# Fitting a minibinder to a YdhG-like domain

A cysteine, set on a strand among tyrosines, was the most distinctive residue of this site on a YdhG-like domain-containing protein from Micrococcaceae. Nobody measured binding here: every structure and outcome came from a model that predicts structures.

Target sequence: MEKTGQSVEEHLAGVSPRKRRTDAERLLPLFTRVTGQPAEMWGTVIGFGQYHYRYASGHEGDAPAAGFAPRRAATTIYLYDGVDAHRERLERLGPHTTGVGCLYVKDLDAVDLAVLEEIVAASCAALGDAPWPVRDHARRTGPGGTPTAAR

Starting design, a 67-residue minibinder: RDFENIEDITPESLYKLIKRFIAERGDREFVIALFLAKGIERPGELKSTEDLRAFARAILEEWKEEQ

In silico complex, binder last:
Amino acid sequence: MEKTGQSVEEHLAGVSPRKRRTDAERLLPLFTRVTGQPAEMWGTVIGFGQYHYRYASGHEGDAPAAGFAPRRAATTIYLYDGVDAHRERLERLGPHTTGVGCLYVKDLDAVDLAVLEEIVAASCAALGDAPWPVRDHARRTGPGGTPTAAR
Amino acid sequence: RDFENIEDITPESLYKLIKRFIAERGDREFVIALFLAKGIERPGELKSTEDLRAFARAILEEWKEEQ
């Protein structure tokens, strides 16, 4: 993924409806606090921090360590370590749905923000403590290998 | 849309769905995020039809969202 030069504030000013923008404004300090990183635009994703991914094939790149996108129907919250690691916390979160690597929330007033903060914090921690952590996917794409479950 | 029935999705038809999504919406970053969360580089690395359906569903749901 690549960072874009657009201001987060300018992006949010164009977000509709008002509920979607208001929810995004509440998530900014939550994500900043959890990650200790400023918000930056990565395409249409509001990203916090950064990690470097590397596949056994030699394909590599960068991604935000945490992020969300205000979408018309719901707020998309990205969990780059996947959703399976958060199953227990998701049961306590309140109304949501999940996709591949993401969480959809229609109304932040209806969820437990302390639980959401726990989910984002756990997802960031799964990437490691380095300023530019490297996440290897070699075991996932290795010859004859089944992905090794990591706790 | 022709891909709204995803029960028989294959790696090839998922690839075609992804190409059309990117061509129409231009949001490569969304697709990359899905692959990173699953630890794959391409649809052919998905070993089950249910995983293929989950990716296709995620793309179709994002496609329904307005810019």

Each mutant was built on the running best and compared with it. All edits were made in the binder.

## Helix 2, helix 3 and the loop between them

The first mutant, p.Leu36Ala in helix 2, came out behind in the prediction. It trimmed a hydrophobic side chain to a methyl group. Neither it nor the starting design could be placed reliably on the target, so no particular contact could be blamed.

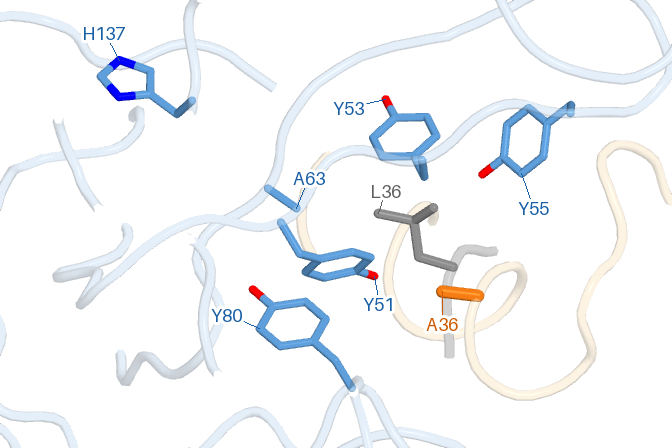
The p.Leu36Ala edit, with the old side chain in gray, the new one in orange and target residues, including Tyr53, Tyr55 and Tyr80, in blue. In every panel, a dashed line is a polar contact in that particular model; some don't hold up in repeat predictions, and the text doesn't count them.

Also in helix 2, p.Ile32Asp scored about level with the start. A negative charge replaced a branched hydrocarbon, and the binder's placement remained uncertain.

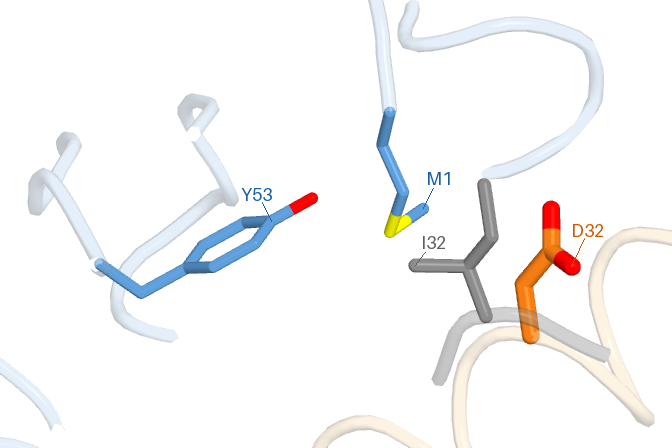
The p.Ile32Asp edit with target Met1 and Tyr53.

In helix 3, p.Ala54Leu made no appreciable difference. The extra hydrophobic bulk did not settle the binder onto a site.

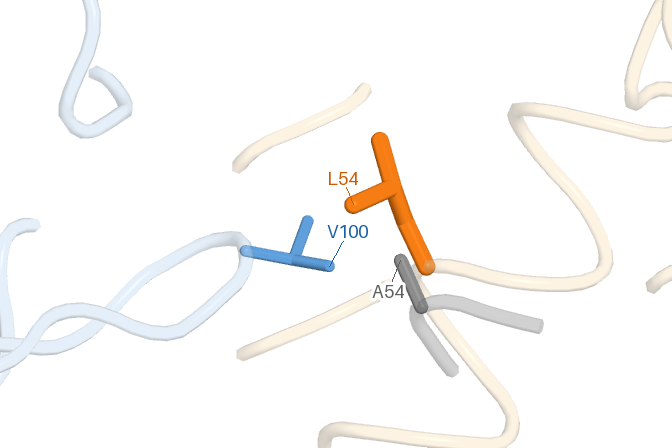
The p.Ala54Leu edit with target Val100.

The loop edit p.Glu41Thr gave a predicted loss. It shortened the side chain and removed its charge, but without a dependable complex the cause was unclear.

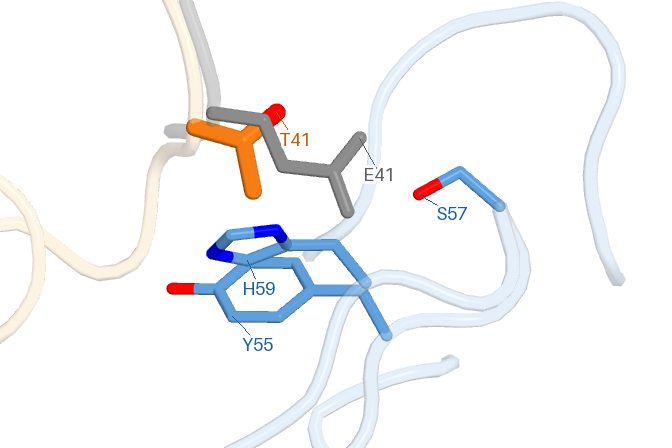
Target Tyr55, Ser57 and His59 around p.Glu41Thr.

Spanning both helices and the loop, p.Glu29Asp/p.Phe35Tyr/p.Ile40Val/p.Glu61Leu left the prediction essentially unchanged. There was still no trustworthy interface to inspect, and the starting design remained the running best.

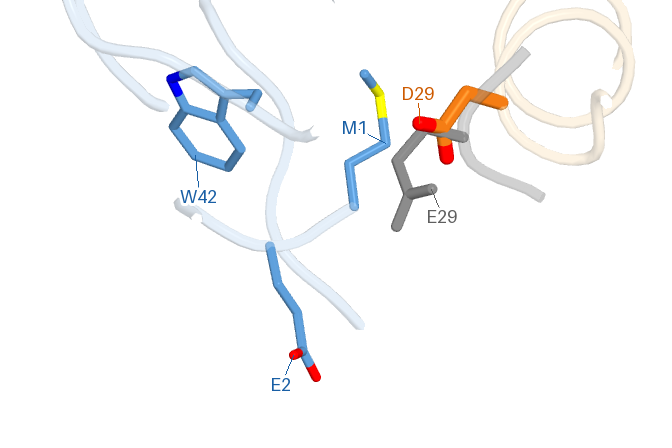
The p.Glu29Asp edit with target Met1, Glu2 and Trp42.

## The target's strands around Cys102 and Arg71

The mutant p.Ala33Phe/p.Ala37Ile/p.Lys38Met/p.Glu65Ala came out ahead and became the running best. The binder now had a well-defined position. From helix 2, Phe33 lay against target Tyr78, Leu79, Tyr80, Gly101 and Cys102, while Ile37 met target Tyr80 and Met38 met target Val100. In helix 3, Ala65 nestled against target Arg71 and Tyr104, and its backbone hydrogen-bonded to that of target Arg72 and Ala73.

The new helix 2 side chains plausibly supplied a nonpolar face for a largely nonpolar patch, and the small alanine may have let the backbones approach. The edits arrived together, so none could be credited alone.

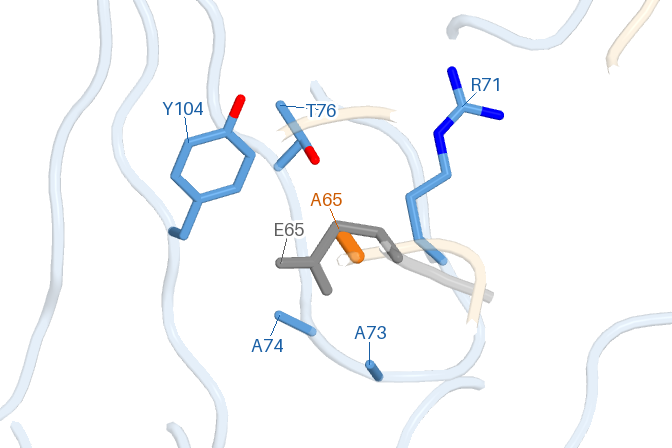
The p.Glu65Ala edit with target Arg71, Ala73 and Tyr104.

With p.Asp27Tyr/p.Glu29Trp/p.Gly39Glu/p.Ala65Trp, the predicted loss was large, and the binder no longer docked convincingly. In the running best, Asp27 had formed a salt bridge from its loop to target Arg71, Glu29 had touched target Met1, and Gly39 had grazed target Tyr55. Losing the charge pair and crowding tryptophan into Ala65's snug position were both likely contributors.

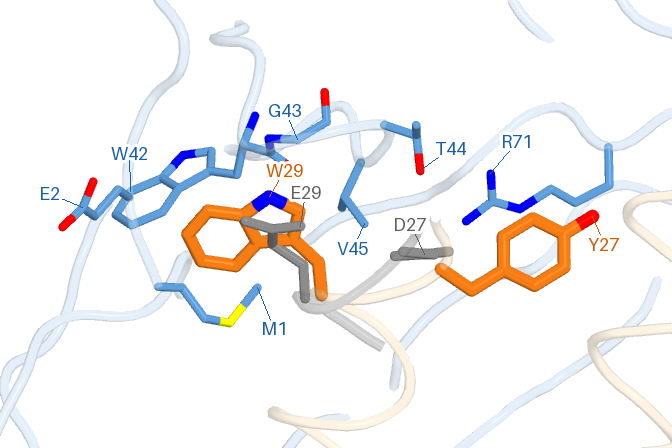
The p.Glu29Trp and p.Asp27Tyr edits with target Met1, Trp42 and Arg71.

Next, p.Asp27Asn/p.Phe33Pro/p.Glu62Arg was inferior by the score and had no reliable placement. Glu62 in helix 3 had paired with target Arg71 and hydrogen-bonded to target Thr76, Tyr78 and Tyr104, so an arginine there would have faced a like charge. The mutant also neutralized Asp27 and exchanged the Phe33 ring for proline, which tends to disrupt helices. Any of these could have hurt.

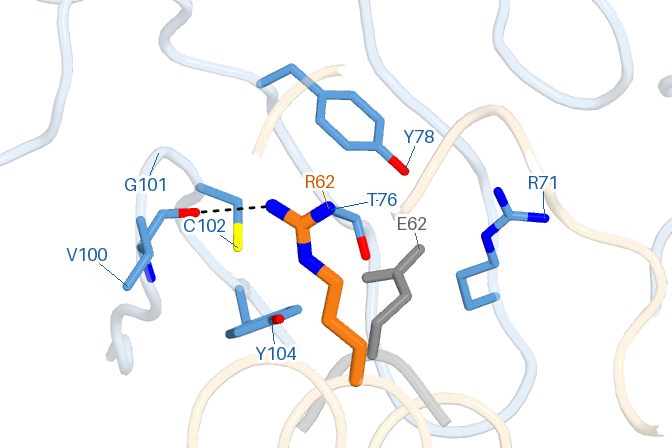
Target Arg71, Thr76, Tyr78 and Tyr104 around p.Glu62Arg.

On its own, p.Glu61Leu produced a large predicted gain and was carried forward. Both the old and new helix 3 side chains rested on target Tyr104, so a change of partner was not the explanation. Leucine probably covered the ring without the cost of partly burying a charge. The same edit had been in the earlier combination that changed little, which suggested that it needed an established interface or had been masked by its companions.

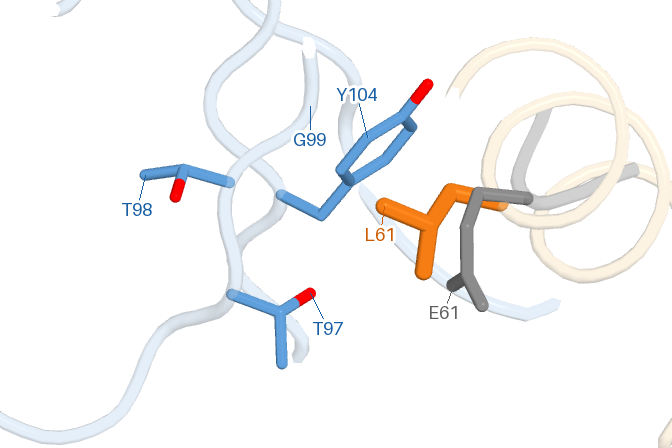
The p.Glu61Leu edit with target Thr97, Thr98, Gly99 and Tyr104.

The mutant p.Leu36Ser/p.Ile37Ala/p.Glu62Arg/p.Glu66Ser was expected to be a much weaker binder, and its position became uncertain. Leu36 had leaned on target Tyr53 and Tyr55, and Ile37 on target Tyr80, Gly82 and Val100. Glu62 and Glu66 had both formed salt bridges with target Arg71. Hydrophobic cover and charge pairing were removed at once, so their shares of the loss could not be separated.

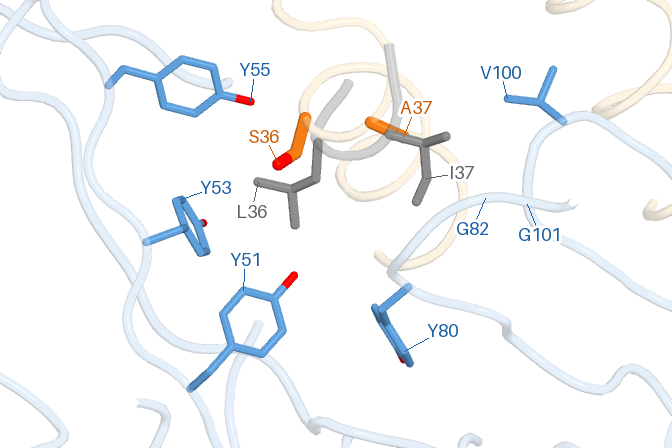
The p.Ile37Ala and p.Leu36Ser edits with target Tyr53, Tyr55, Tyr80 and Val100.

## Along helix 2 and into the loop

A predicted gain followed from p.Glu29Asp, which joined the running best. Aspartate touched target Met1 just as glutamate had, keeping the charge on a shorter side chain. The contacts did not explain the improvement.

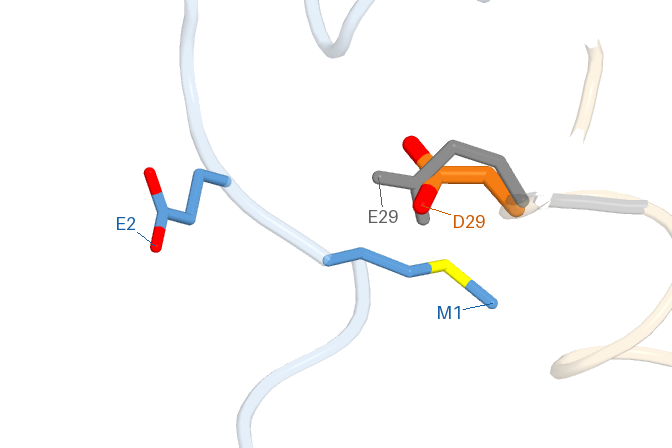
The p.Glu29Asp edit with target Met1 and Glu2.

At the other end of helix 2, p.Met38Asp fell far behind in the prediction. Methionine had lain against target Val100, whereas aspartate left no dependable complex. A short, charged group was presumably a poor neighbor for valine, which offers nothing to replace the water a carboxylate loses on burial.

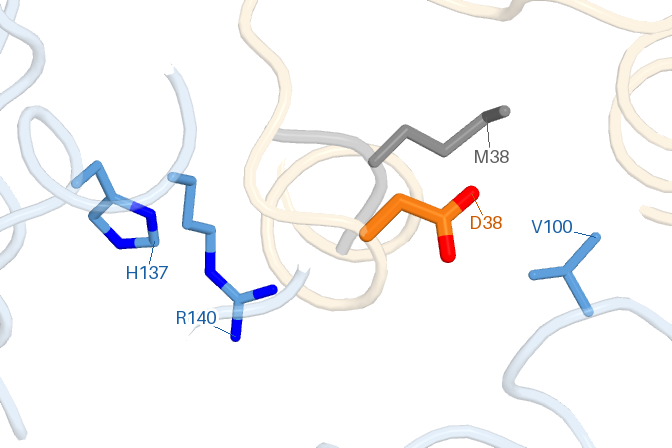
Target Val100, His137 and Arg140 around p.Met38Asp.

The loop mutant p.Ile40Tyr/p.Glu41Arg/p.Leu46Gly was far inferior by the score and could not be placed with confidence. Ile40 had made a backbone hydrogen bond with target Tyr55. Glu41 had rested against target Tyr55 and His59 while hydrogen-bonding to target Ser57 and His59. Leu46 had no lasting target contact, but glycine there may have loosened the loop that presented the other two.

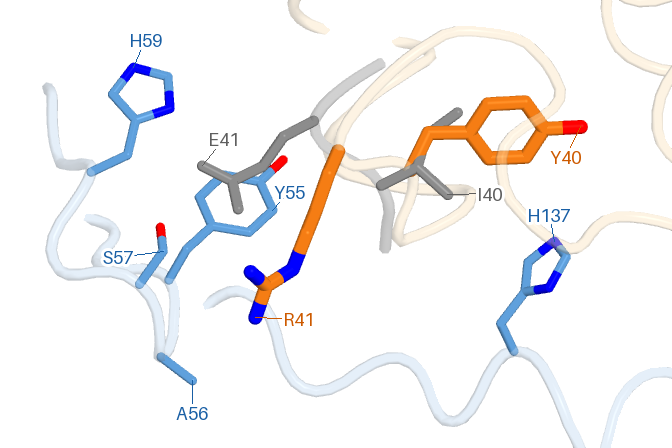
The p.Glu41Arg and p.Ile40Tyr edits with target Tyr55, Ser57 and His59.

## The flanks at target Val100 and Tyr55

In helix 3, p.Glu50Phe/p.Ala54Leu/p.Leu61Phe brought a large predicted loss. Position 50 stayed out of regular contact, and Leu54 pressed on target Val100, which alanine had only brushed. Leu61 had by now been touching target Thr97 as well as Tyr104, but Phe61 kept only the tyrosine.

Elsewhere, binder Arg57 lost its hydrogen bond to the backbone of target Thr98. Binder Glu62 lost its hydrogen bond to target Thr76 and a backbone hydrogen bond with Tyr104. The added bulk may have displaced the helix enough to break these geometrically demanding interactions.

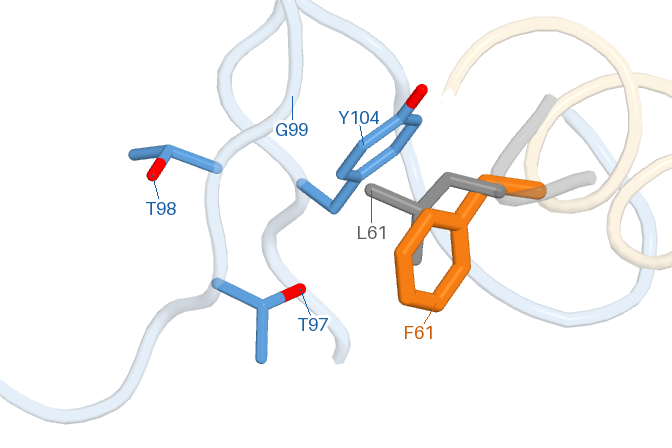
The p.Leu61Phe edit with target Thr97, Thr98, Gly99 and Tyr104.

Back in the loop, p.Glu41Phe was expected to be a weaker binder. The ring contacted target Tyr55, Ser57 and His59 but could not reproduce glutamate's hydrogen bonds to the latter two. Polar pairing seemed to matter more here than aromatic surface.

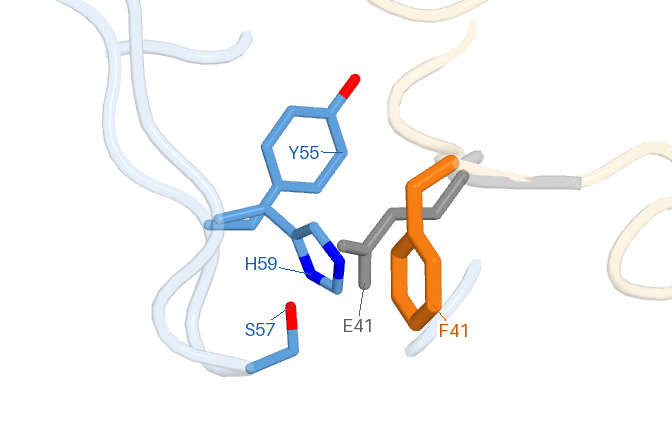
Target Tyr55, Ser57 and His59 around p.Glu41Phe.

The helix 3 mutant p.Asp51Ala/p.Ala58Ser/p.Glu66Met was superior by the score, and all three edits were kept. Where Ala58 had simply touched target Val100, Ser58 hydrogen-bonded to that residue's backbone. Met66 lay against target Arg71, as Glu66 had in the preceding running best. Position 51 made no consistent contact either way, and binder Leu34 eased away from target Val100. The new hydrogen bond was an appealing explanation, although no mutant isolated it.

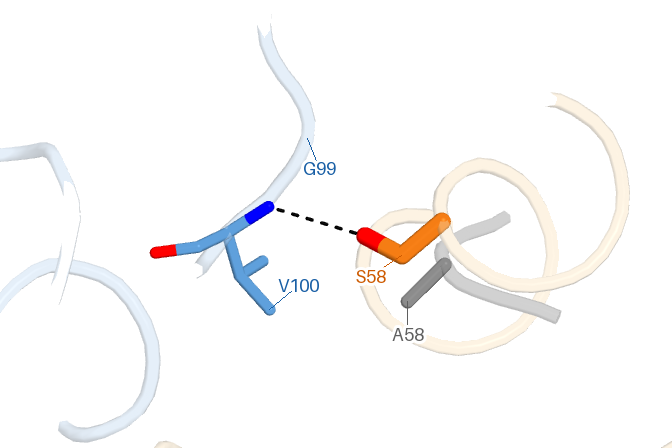
The p.Ala58Ser edit with target Gly99 and Val100.

The edit p.Ala54Ile roughly tied with the running best and was not kept. Isoleucine made fuller contact with target Val100 than alanine had, but that extra contact apparently brought no net benefit.

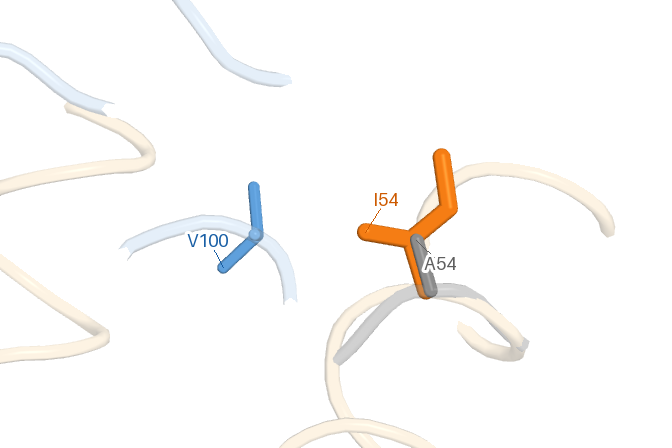
The p.Ala54Ile edit with target Val100.

The prediction put p.Glu41Leu/p.Glu50Gln/p.Arg57Tyr/p.Met66Tyr far behind, with no settled docking. It removed the side chains that had hydrogen-bonded to target Ser57 (binder Glu41) and to the target Thr98 backbone (binder Arg57). It also put a bulky ring where Met66 had met target Arg71, while position 50 had lacked a regular partner. Losing polar anchors on both flanks was one plausible cause.

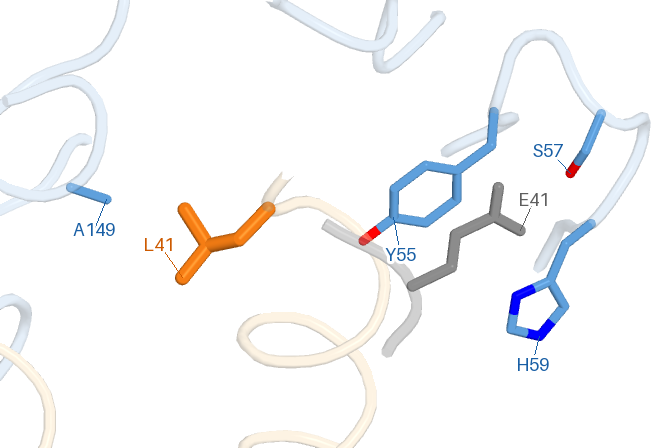
The p.Glu41Leu edit with target Tyr55, Ser57 and His59.

For p.Phe30His/p.Leu34Met/p.Lys47Arg/p.Gln67Asp, the result was a predicted loss. In helix 2, Phe30 had covered target Tyr78 and Cys102, whereas His30 made a hydrogen bond to Tyr78 instead. Met34 gained fuller contact with target Val100, and binder Glu62 added packing against target Arg71. Loop position 47 still had no steady partner, and position 67 still only skimmed target Arg72 and Ala73. The new contacts may not have repaid the lost nonpolar cover over the cysteine, though the histidine was never tested alone.

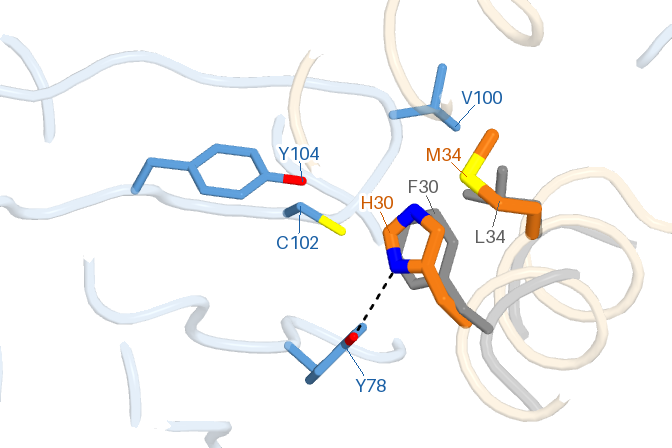
The p.Phe30His and p.Leu34Met edits with target Tyr78, Val100, Cys102 and Tyr104.

## The whole interface

The best design overall was p.Glu29Asp/p.Ala33Phe/p.Ala37Ile/p.Lys38Met/p.Asp51Ala/p.Ala58Ser/p.Glu61Leu/p.Glu65Ala/p.Glu66Met. It came out far ahead of the start and had a confidently predicted interface.

Its sequence: RDFENIEDITPESLYKLIKRFIAERGDRDFVIFLFLIMGIERPGELKSTEALRAFARSILLEWKAMQ

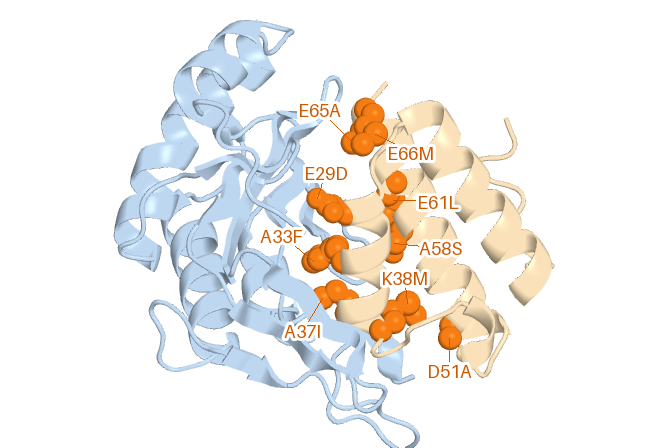
The whole final complex, with the target in pale blue, the binder in pale orange and side chains that differ from the start as orange spheres.

The predictions favored a nonpolar face on helix 2: phenylalanines at 30 and 33 over target Tyr78 and Cys102, leucine at 36 against target Tyr53 and Tyr55, and isoleucine at 37 and methionine at 38 around target Val100. On helix 3 they favored leucine at 61 against target Tyr104 and small residues at 58 and 65, close to the target backbone. Single edits gave the clearest support to binder Leu61, Met38, Glu41 and Asp29, while most other preferences rested on contacts and combined edits.

Around that core, the favored design presented acidic side chains at 27 and 62 to target Arg71, glutamate at 41 to target Ser57, and arginine at 57 to the backbone of target Thr98. The predictions argued against aspartate at 38, phenylalanine at 41, and combinations that reversed the charge at 62, stripped the hydrophobic face of helix 2 or put large rings at 61 or 65.